The starting design is a nanobody that sits against a SET domain-containing protein from the Parcubacteria group, with all three CDR loops touching a surface of helices, strands and loops. Every structure and every effect on binding described here is a computer prediction, not a measurement.

Target sequence: MDDVYIGKGKLAGKGVFAARDFEVGEVVKYYDLIPLSEGDFVALPKSEHMFVHSFWGKMYLFPEPSRYTNHSPNPNTRSDLERMCDIAVKPIKKGEMITINATNEIKNELKTFIEVYEEGKTINNFDWLKGGYRNAVVSYKADDIKKRIDLKRVNGNWKILNEVLGQ

Starting nanobody: EVQLVESGGGTVQPGGSLRLSCEVSGTDVSFVDLGWDRQAPGKQRELVATIDPEGYLEYADSVKGRFAISRDKDKNTVYLEMNNLKPEDTAVYYCDVLRDTDDPYSVKRSWGQGTQVTVSS

The two are predicted to dock like this:
Amino acid sequence: MDDVYIGKGKLAGKGVFAARDFEVGEVVKYYDLIPLSEGDFVALPKSEHMFVHSFWGKMYLFPEPSRYTNHSPNPNTRSDLERMCDIAVKPIKKGEMITINATNEIKNELKTFIEVYEEGKTINNFDWLKGGYRNAVVSYKADDIKKRIDLKRVNGNWKILNEVLGQ
Amino acid sequence: EVQLVESGGGTVQPGGSLRLSCEVSGTDVSFVDLGWDRQAPGKQRELVATIDPEGYLEYADSVKGRFAISRDKDKNTVYLEMNNLKPEDTAVYYCDVLRDTDDPYSVKRSWGQGTQVTVSS
């Protein structure tokens, strides 16, 4: 029995819906991410590129149904990147749309890139200042050194365009 | 190794149009992030328009709706069509490319020599 199903929504006309009731703390769905090499990314149709994300320097394609999870500023799930799943943060009834906060998702993705870039350093005060899927500006401290980083997604991976210390 | 040669600049009256060209060698325009920047006298260089390998386009707010970036993979050339030009558009225009650096986590913009665009009556 599937726990979720695809219905009408806002991501390419689709959304993800509860096929049963969920209690707070339950895993609603696992992402089942498909790892991609750079060659795999280049071979993808352009329509698939919007479903590619990177975590800790590795690229993944989000398959169905997870790729269609819609945004809400008051979501009923949160992501758990260690388990690669969405977890209910409030009771969800059968037929309800499954939602996440897309702003938090981009912030989390960017933080995993910074953790790889700054490997071996303590990262504090991580903040997403602006941007989205394609471009971003973040700030943080690495071993007490303040940094501001301009980032751009290039062929599915985050790359640094500019790095400023003390800001 | 990547080389960018801009052309097509000139002097036009306000409301006029120009098409800039950038011949690219050393890489395929279909597989790299490309763009146009401009620098007016006494001002910092600013990004005007970009095109990525997917064909996704971005424009500075000041040129949105008036300028159009495109590429031609047969000629390995990137273009900037500029319409309804204003005196504020007067600048040296540079073609740019994002290129890899020695740091695998970084990219940098590289520019050509530029082409002058002057909008005056």
């Amino acid at each position: 029995m599937d726990d979720v199903y695809i219905g009408k929504g806002k991501l390419a006309g689709k959304g993800v819906f509860a096929a049963r009731d969920f209690e707070v703390g339950e895993v609603v769905k696992y992402y089942d991410l498909i790892p991609l090499s750079e060659g795999d990314f280049v071979a993808l149709p352009k329509s698939e590129h919007m479903f590619v994300h990177s975590f800790w320097g590795k690229m993944y394609l989000f398959p169905e149904p997870s790729r269609y999870t819609n945004h809400s500023p008051n979501p009923n799930t949160r992501s758990d990147l260690e388990r690669m799943c969405d977890i209910a943060v409030k009771p969800i009834k059968k037929g309800e749309m499954i939602t996440i906060n897309a702003t938090n998702e981009i912030k989390n993705e960017l933080k995993t890139f910074i953790e790889v870039y700054e490997e071996g350093k303590t990262i504090n005060n991580f903040d997403w200042l602006k941007g989205g899927y394609r471009n971003a500006v973040v700030s943080y401290k690495a071993d007490d050194i303040k940094k501001r980083i301009d980032l751009k997604r290039v062929n599915g991976n985050w790359k640094i365009l500019n790095e400023v210390l003390g800001q | 190794e990547v080389q960018l040669v801009e052309s097509g600049g000139g002097t036009v009256q306000p409301g006029g149009s120009l098409r800039l060209s950038c011949e690219v060698s050393g890489t395929d325009v279909s597989f790299v992030d490309l763009g146009w920047d401009r620098q007016a006298p006494g001002k910092q260089r600013e990004l005007v328009a970009t095109i990525d390998p997917e064909g996704y386009l971005e424009y500075a707010d000041s040129v949105k709706g008036r300028f159009a970036i495109s590429r031609d993979k047969d000629k390995n050339t990137v273009y900037l069509e500029m319409n309804n030009l204003k005196p504020e558009d007067t600048a040296v225009y540079y073609c740019d490319v994002l290129r890899d650096t020695d740091d695998p986590y970084s990219v940098k913009r590289s520019w050509g020599q530029g082409t002058q665009v002057t909008v005056s009556s």

Residues are numbered sequentially along each chain, not by an antibody scheme. In CDR3, Tyr105 lies against the target's Phe113, Val116 and Tyr117, while the backbones of Tyr105 and Val107 hydrogen-bond to the backbone of target Ile160. In CDR2, Asp52 and Glu54 form salt bridges with target Arg134, and in CDR1, Asp33 pairs with target Lys152. Each trial makes one or more swaps in the best design so far, which at first is this one.

The first trial is E54V. The binder's Glu54, besides pairing with Arg134, touches and hydrogen-bonds to target His49, and its backbone bonds to target Lys46. Predicted affinity stays about level, and the swap is not kept. Valine still rests on His49, and the binder's Gly55 takes up a backbone bond to Lys46, though Asp33 loses its hold on Lys152. The charge at position 54 therefore seems dispensable here.

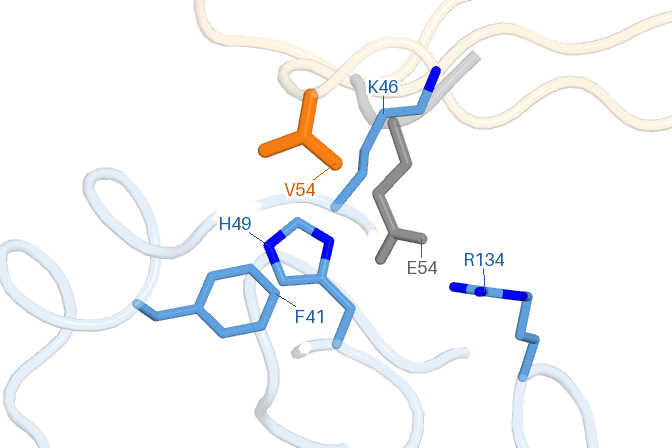
E54V is shown with the old side chain in gray, the new one in orange, and target Phe41, Lys46, His49 and Arg134 in blue. Dashes in these pictures mark polar contacts in a single prediction; the discussion ignores those that don't recur across predictions.

Next comes G55E+L98W. In the binder, Gly55 only grazes target Lys46, while Leu98 lies against target Lys152 and Leu161. The modelled interaction gets much weaker, and the nanobody can no longer be placed reliably. Tryptophan may be too bulky for the space leucine fills, or glutamate may disturb CDR2, but the two effects cannot be separated.

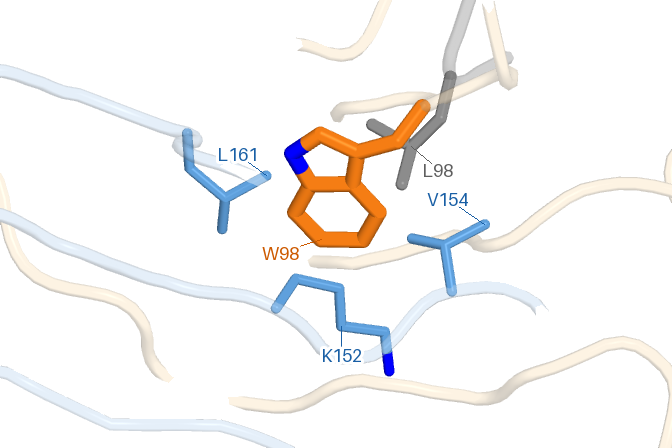
L98W is shown beside target Lys152, Val154 and Leu161.

D103Y+P104S changes neighbours in CDR3, where Asp103 brushes target Tyr117 and the backbone of Pro104 hydrogen-bonds to target Lys159. Predicted affinity falls steeply, leaving no trustworthy arrangement to inspect. Serine could make the same backbone bond, so one possibility is that the loop needs proline's stiffness. Trading a small acid for a large ring could equally be responsible.

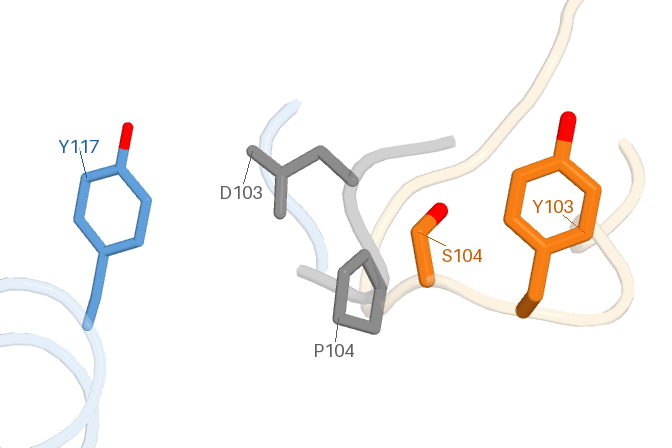
D103Y+P104S is laid onto the earlier design's pose, near target Tyr117.

F31G+L98T pairs a swap at the binder's Phe31, which has only a glancing contact with target Asn155, with another at Leu98, the partner of target Lys152 and Leu161. The result is a weaker modelled interaction. Gly31 makes no lasting contact, and Thr98 keeps Lys152 but loses Leu161, although the binder's Glu58 now leans on Arg134. A shorter, more polar residue probably covers this patch less well, and glycine may also loosen CDR1.

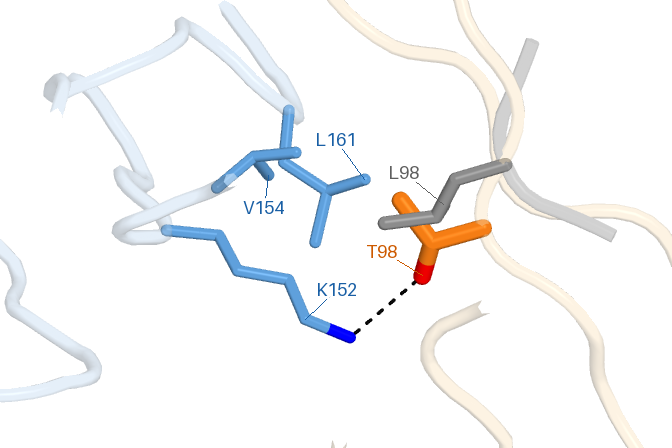
L98T is shown with target Lys152, Val154 and Leu161.

In S106L+V107A, both swaps lie along the target strand that CDR3 pairs with. The binder's Ser106 touches Ile160 on that strand, and Val107 touches Lys159 and Leu161. Predicted affinity falls, and the placement of the nanobody becomes uncertain. Alanine offers less nonpolar surface than valine and favors an extended backbone less, which may undermine the pairing, though Leu106 could contribute too.

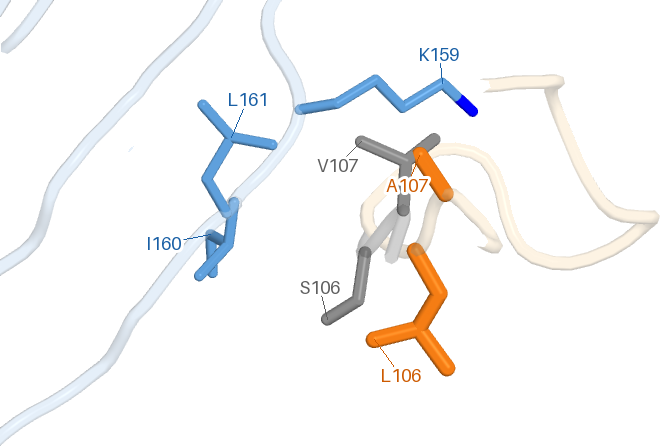
S106L+V107A is superimposed on the earlier design's pose, with target Lys159, Ile160 and Leu161.

E58D+V107W shortens the binder's Glu58, which hydrogen-bonds to target Asn135, and enlarges Val107 beside target Lys159 and Leu161. Here the modelled interaction gets far weaker, and no dependable complex emerges. A residue whose backbone is held against the target may have little room for tryptophan's rings. Aspartate might also fall short of Asn135.

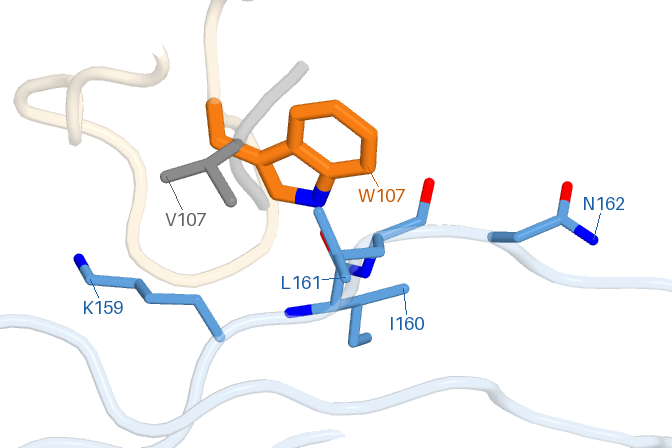
V107W is laid onto the earlier design's pose beside target Lys159, Ile160, Leu161 and Asn162.

The next trial is P53R+Y105F. The binder's Pro53 lightly touches target Lys46 and Asn155, and Tyr105 occupies the helical patch of target Phe113, Val116 and Tyr117. Predicted affinity rises, making this the best design so far. Phe105 keeps that patch and the backbone bond to Ile160, Arg53 settles against Asn155, and the binder's Tyr56 gains a hydrogen bond to Arg134. The largely nonpolar patch appears not to need tyrosine's hydroxyl, but either swap could supply the gain.

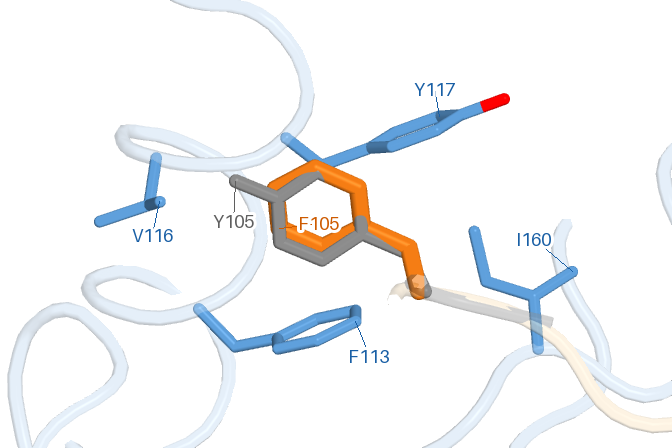
Y105F is shown among target Phe113, Val116, Tyr117 and Ile160.

On this new background, E54K+Y56W alters two CDR2 partners of target Arg134. Glu54 forms a salt bridge with it and also contacts His49, while Tyr56 lies against it and hydrogen-bonds to it. The modelled interaction gets much weaker, with no clear way for the proteins to fit. Since neutral valine is tolerated at position 54, repulsion between lysine and the target's Arg134 and Lys46 is a likelier cause than the missing salt bridge alone. The larger ring at 56 may add strain.

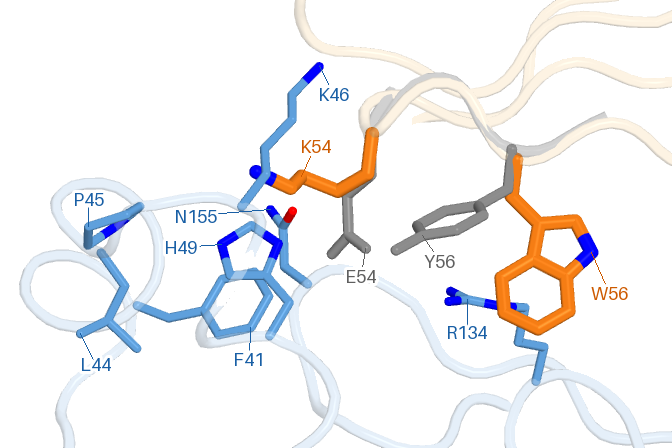
E54K+Y56W is overlaid on the earlier design's pose, with target residues including Phe41, Lys46, His49 and Arg134.

V107L by itself lengthens the binder side chain that rests on target Lys159 and Leu161. Predicted affinity falls. Leucine keeps Lys159 and the backbone bond to Ile160, but touches target Val154 in place of Leu161. The binder's Arg53 also reaches Val154, while Ser106 loses Ile160. In this setting, the more compact valine seems to seat CDR3 better along the strand.

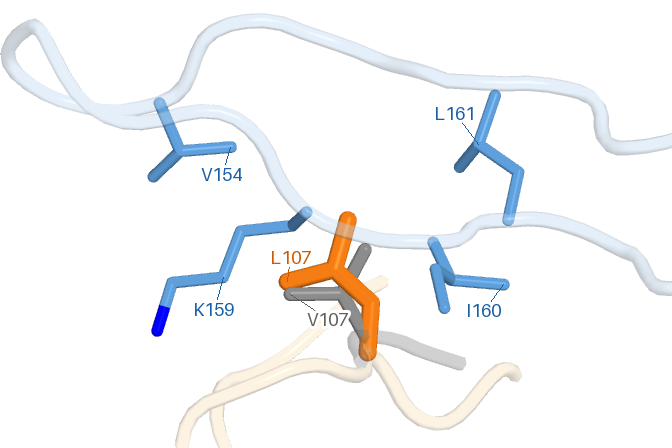
V107L is shown with target Val154, Lys159, Ile160 and Leu161.

D33Y+Y56L replaces the binder's Asp33, which sits against target Lys152, and Tyr56, with its packing and hydrogen bond to target Arg134. A large fall in predicted affinity follows, and the new contacts cannot be read with confidence. The pair removes a negative charge beside a lysine and an aromatic ring beside an arginine, and either loss could plausibly be costly.

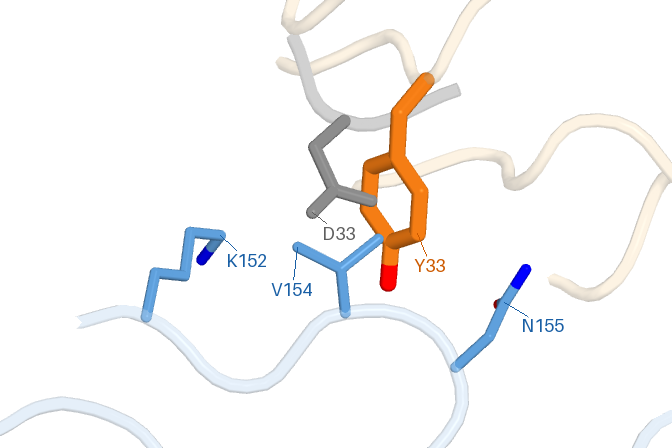
D33Y is shown near target Lys152, Val154 and Asn155.

L98I moves the branch point of the binder side chain lying on target Lys152 and Leu161, without changing its size. The modelled interaction gets stronger, and the swap joins P53R+Y105F in the best design so far. Ile98 has the same partners, and the differences appear elsewhere. The binder's Arg53 reaches target Val154, Glu54 and Tyr56 hydrogen-bond to the backbones of target Asn155 and Lys46 respectively, and framework Arg71 no longer sits near the like charge of Lys46. Isoleucine may subtly shift how the whole nanobody sits.

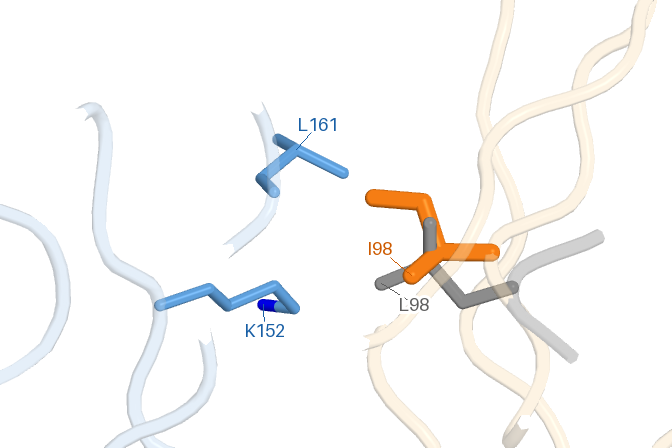
L98I is shown against target Lys152 and Leu161.

E54Y+G55R returns to CDR2. Glu54 now touches target Phe41 and His49, pairs with Arg134 and bonds to Asn155, and the backbones of both Glu54 and Gly55 bond to target Lys46. Predicted affinity falls sharply, and no convincing fit is found. Two large side chains may crowd this turn, and the shift toward positive charge probably suits Lys46 and Arg134 poorly.

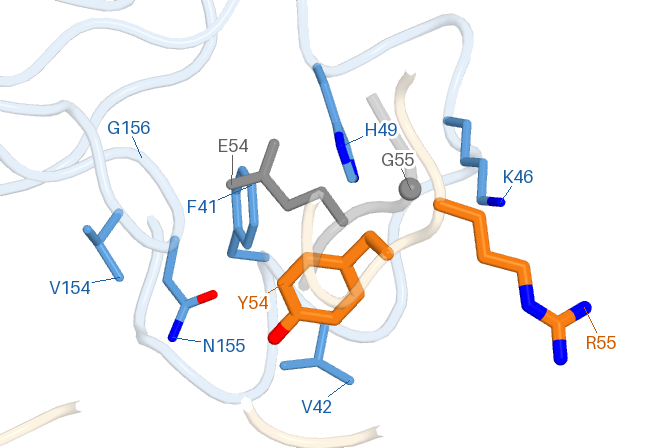
E54Y+G55R is shown with target residues including Phe41, Lys46, His49 and Asn155.

R53V+E54H replaces the same glutamate, with its contacts around target His49 and Arg134, along with the binder's Arg53, which lies on target Val154 and Asn155. The modelled interaction gets far weaker, and the nanobody's position is unresolved. Valine may not reach where arginine does, and histidine's ring may fit poorly where glutamate or a small valine is accepted.

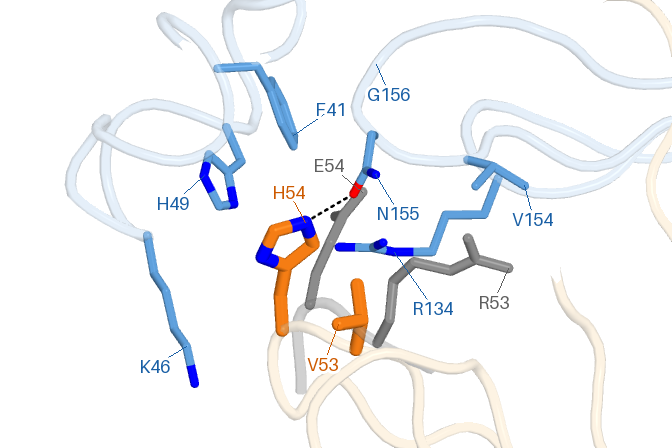
R53V+E54H is shown with target residues including His49, Arg134, Val154 and Asn155.

In CDR3, F105R+R109N exchanges the ring on target Phe113, Val116 and Tyr117, and shortens Arg109, which touches target Leu161. Predicted affinity falls a long way, with no reliable model of the complex. Pressing a charge into a nonpolar patch is the likely cost, since both tyrosine and phenylalanine are accepted there. Loss of the Arg109 contact may add to it.

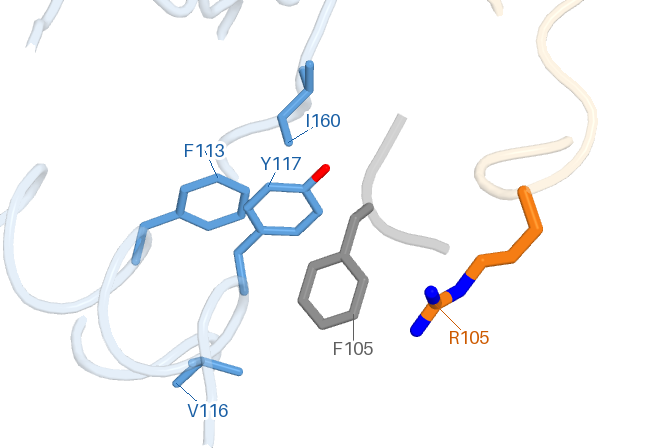
F105R is placed on the earlier design's pose among target Phe113, Val116, Tyr117 and Ile160.

G55Q+V107L adds a side chain to the binder's Gly55, whose backbone bonds to target Lys46, and revisits Val107 on target Lys159 and Leu161. The modelled interaction is essentially unchanged, so neither swap is kept. Gln55 only skims Lys46, while Leu107 retains valine's partners and adds target Lys152 and Val154. The binder's Asp100 gains a salt bridge to Lys159, but Pro104 loses its bond there, and Glu54 and Tyr56 lose their packing against His49. Gains and losses seem to cancel. Leucine's better showing this time could reflect either Gln55 or the presence of Ile98.

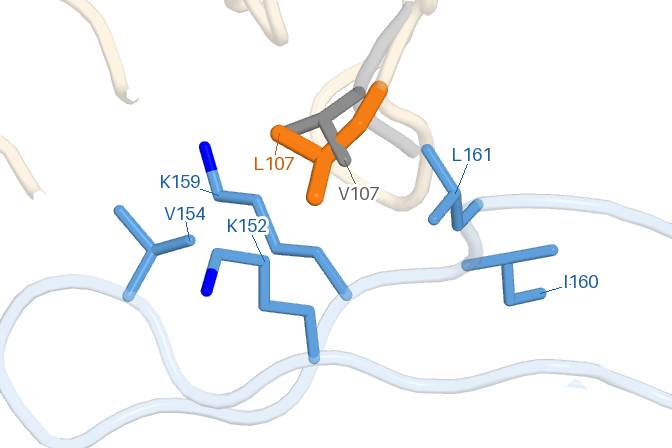
V107L is shown with target Lys152, Val154, Lys159, Ile160 and Leu161.

D100E+S106Y enlarges two CDR3 residues: Asp100, which scarcely reaches target Val154, and Ser106, which touches target Ile160. Predicted affinity rises, and both swaps are carried forward. Tyr106 keeps Ile160, lies against target Tyr117, and hydrogen-bonds to Tyr117 and Glu163. Glu100 rests on Val154, although it comes near the like charge of target Glu38, and CDR2 gives up some contacts with Asn155, Lys46 and His49. Tyrosine bridging the target's helix and strand is an appealing explanation, but neither swap is tested alone.

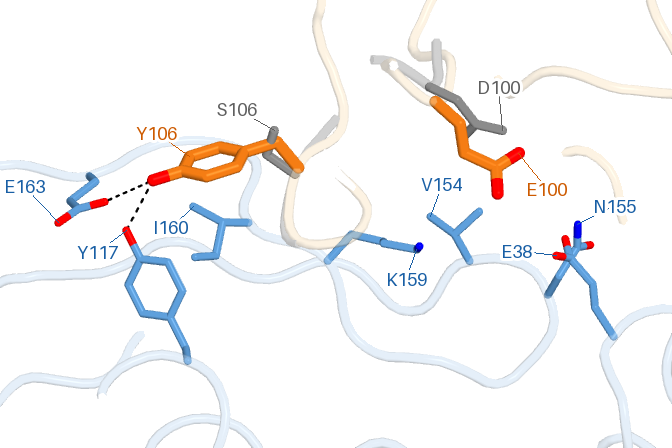
D100E+S106Y is shown with target residues including Glu38, Tyr117, Val154, Ile160 and Glu163.

The best design overall carries P53R+L98I+D100E+Y105F+S106Y. Its predicted affinity is far above that of the starting nanobody, and its interface is modelled with confidence.

Final nanobody: EVQLVESGGGTVQPGGSLRLSCEVSGTDVSFVDLGWDRQAPGKQRELVATIDREGYLEYADSVKGRFAISRDKDKNTVYLEMNNLKPEDTAVYYCDVIRETDDPFYVKRSWGQGTQVTVSS

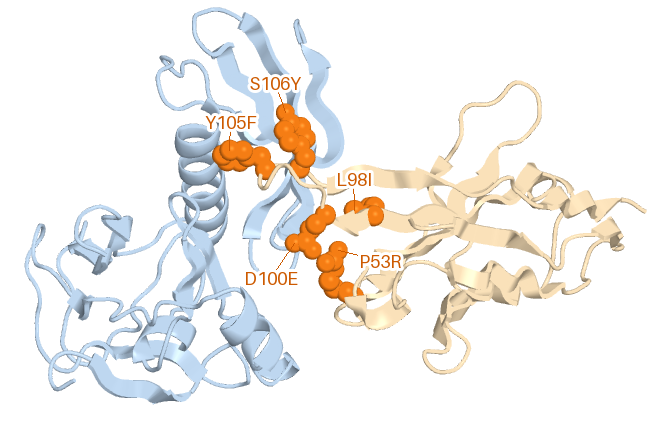
The whole final complex is shown with the target in pale blue, the binder in pale orange, and the side chains that differ from the start as orange spheres.

For this target, the predictions favor a CDR3 whose backbone at positions 105 and 107 pairs with target Ile160. Around that pairing they favor an aromatic ring at 105 for target Phe113, Val116 and Tyr117, a compact valine at 107 (leucine is tolerated in only one setting), and isoleucine at 98 for target Lys152 and Leu161. The binder's Tyr106, Glu100 and Arg53 belong to the best combination, though each, like Phe105, arrives with a second swap. Pro104 is worth keeping, as are Asp33 facing target Lys152 and Tyr56 facing target Arg134, while position 54 accepts glutamate or, in the starting design, valine.

The warnings come mostly from paired swaps, so they are less certain for any one position. The predictions argue against positive charge or bulky rings at binder positions 54 and 55, charge at 105, and either tryptophan or a much smaller side chain at 98 or 107.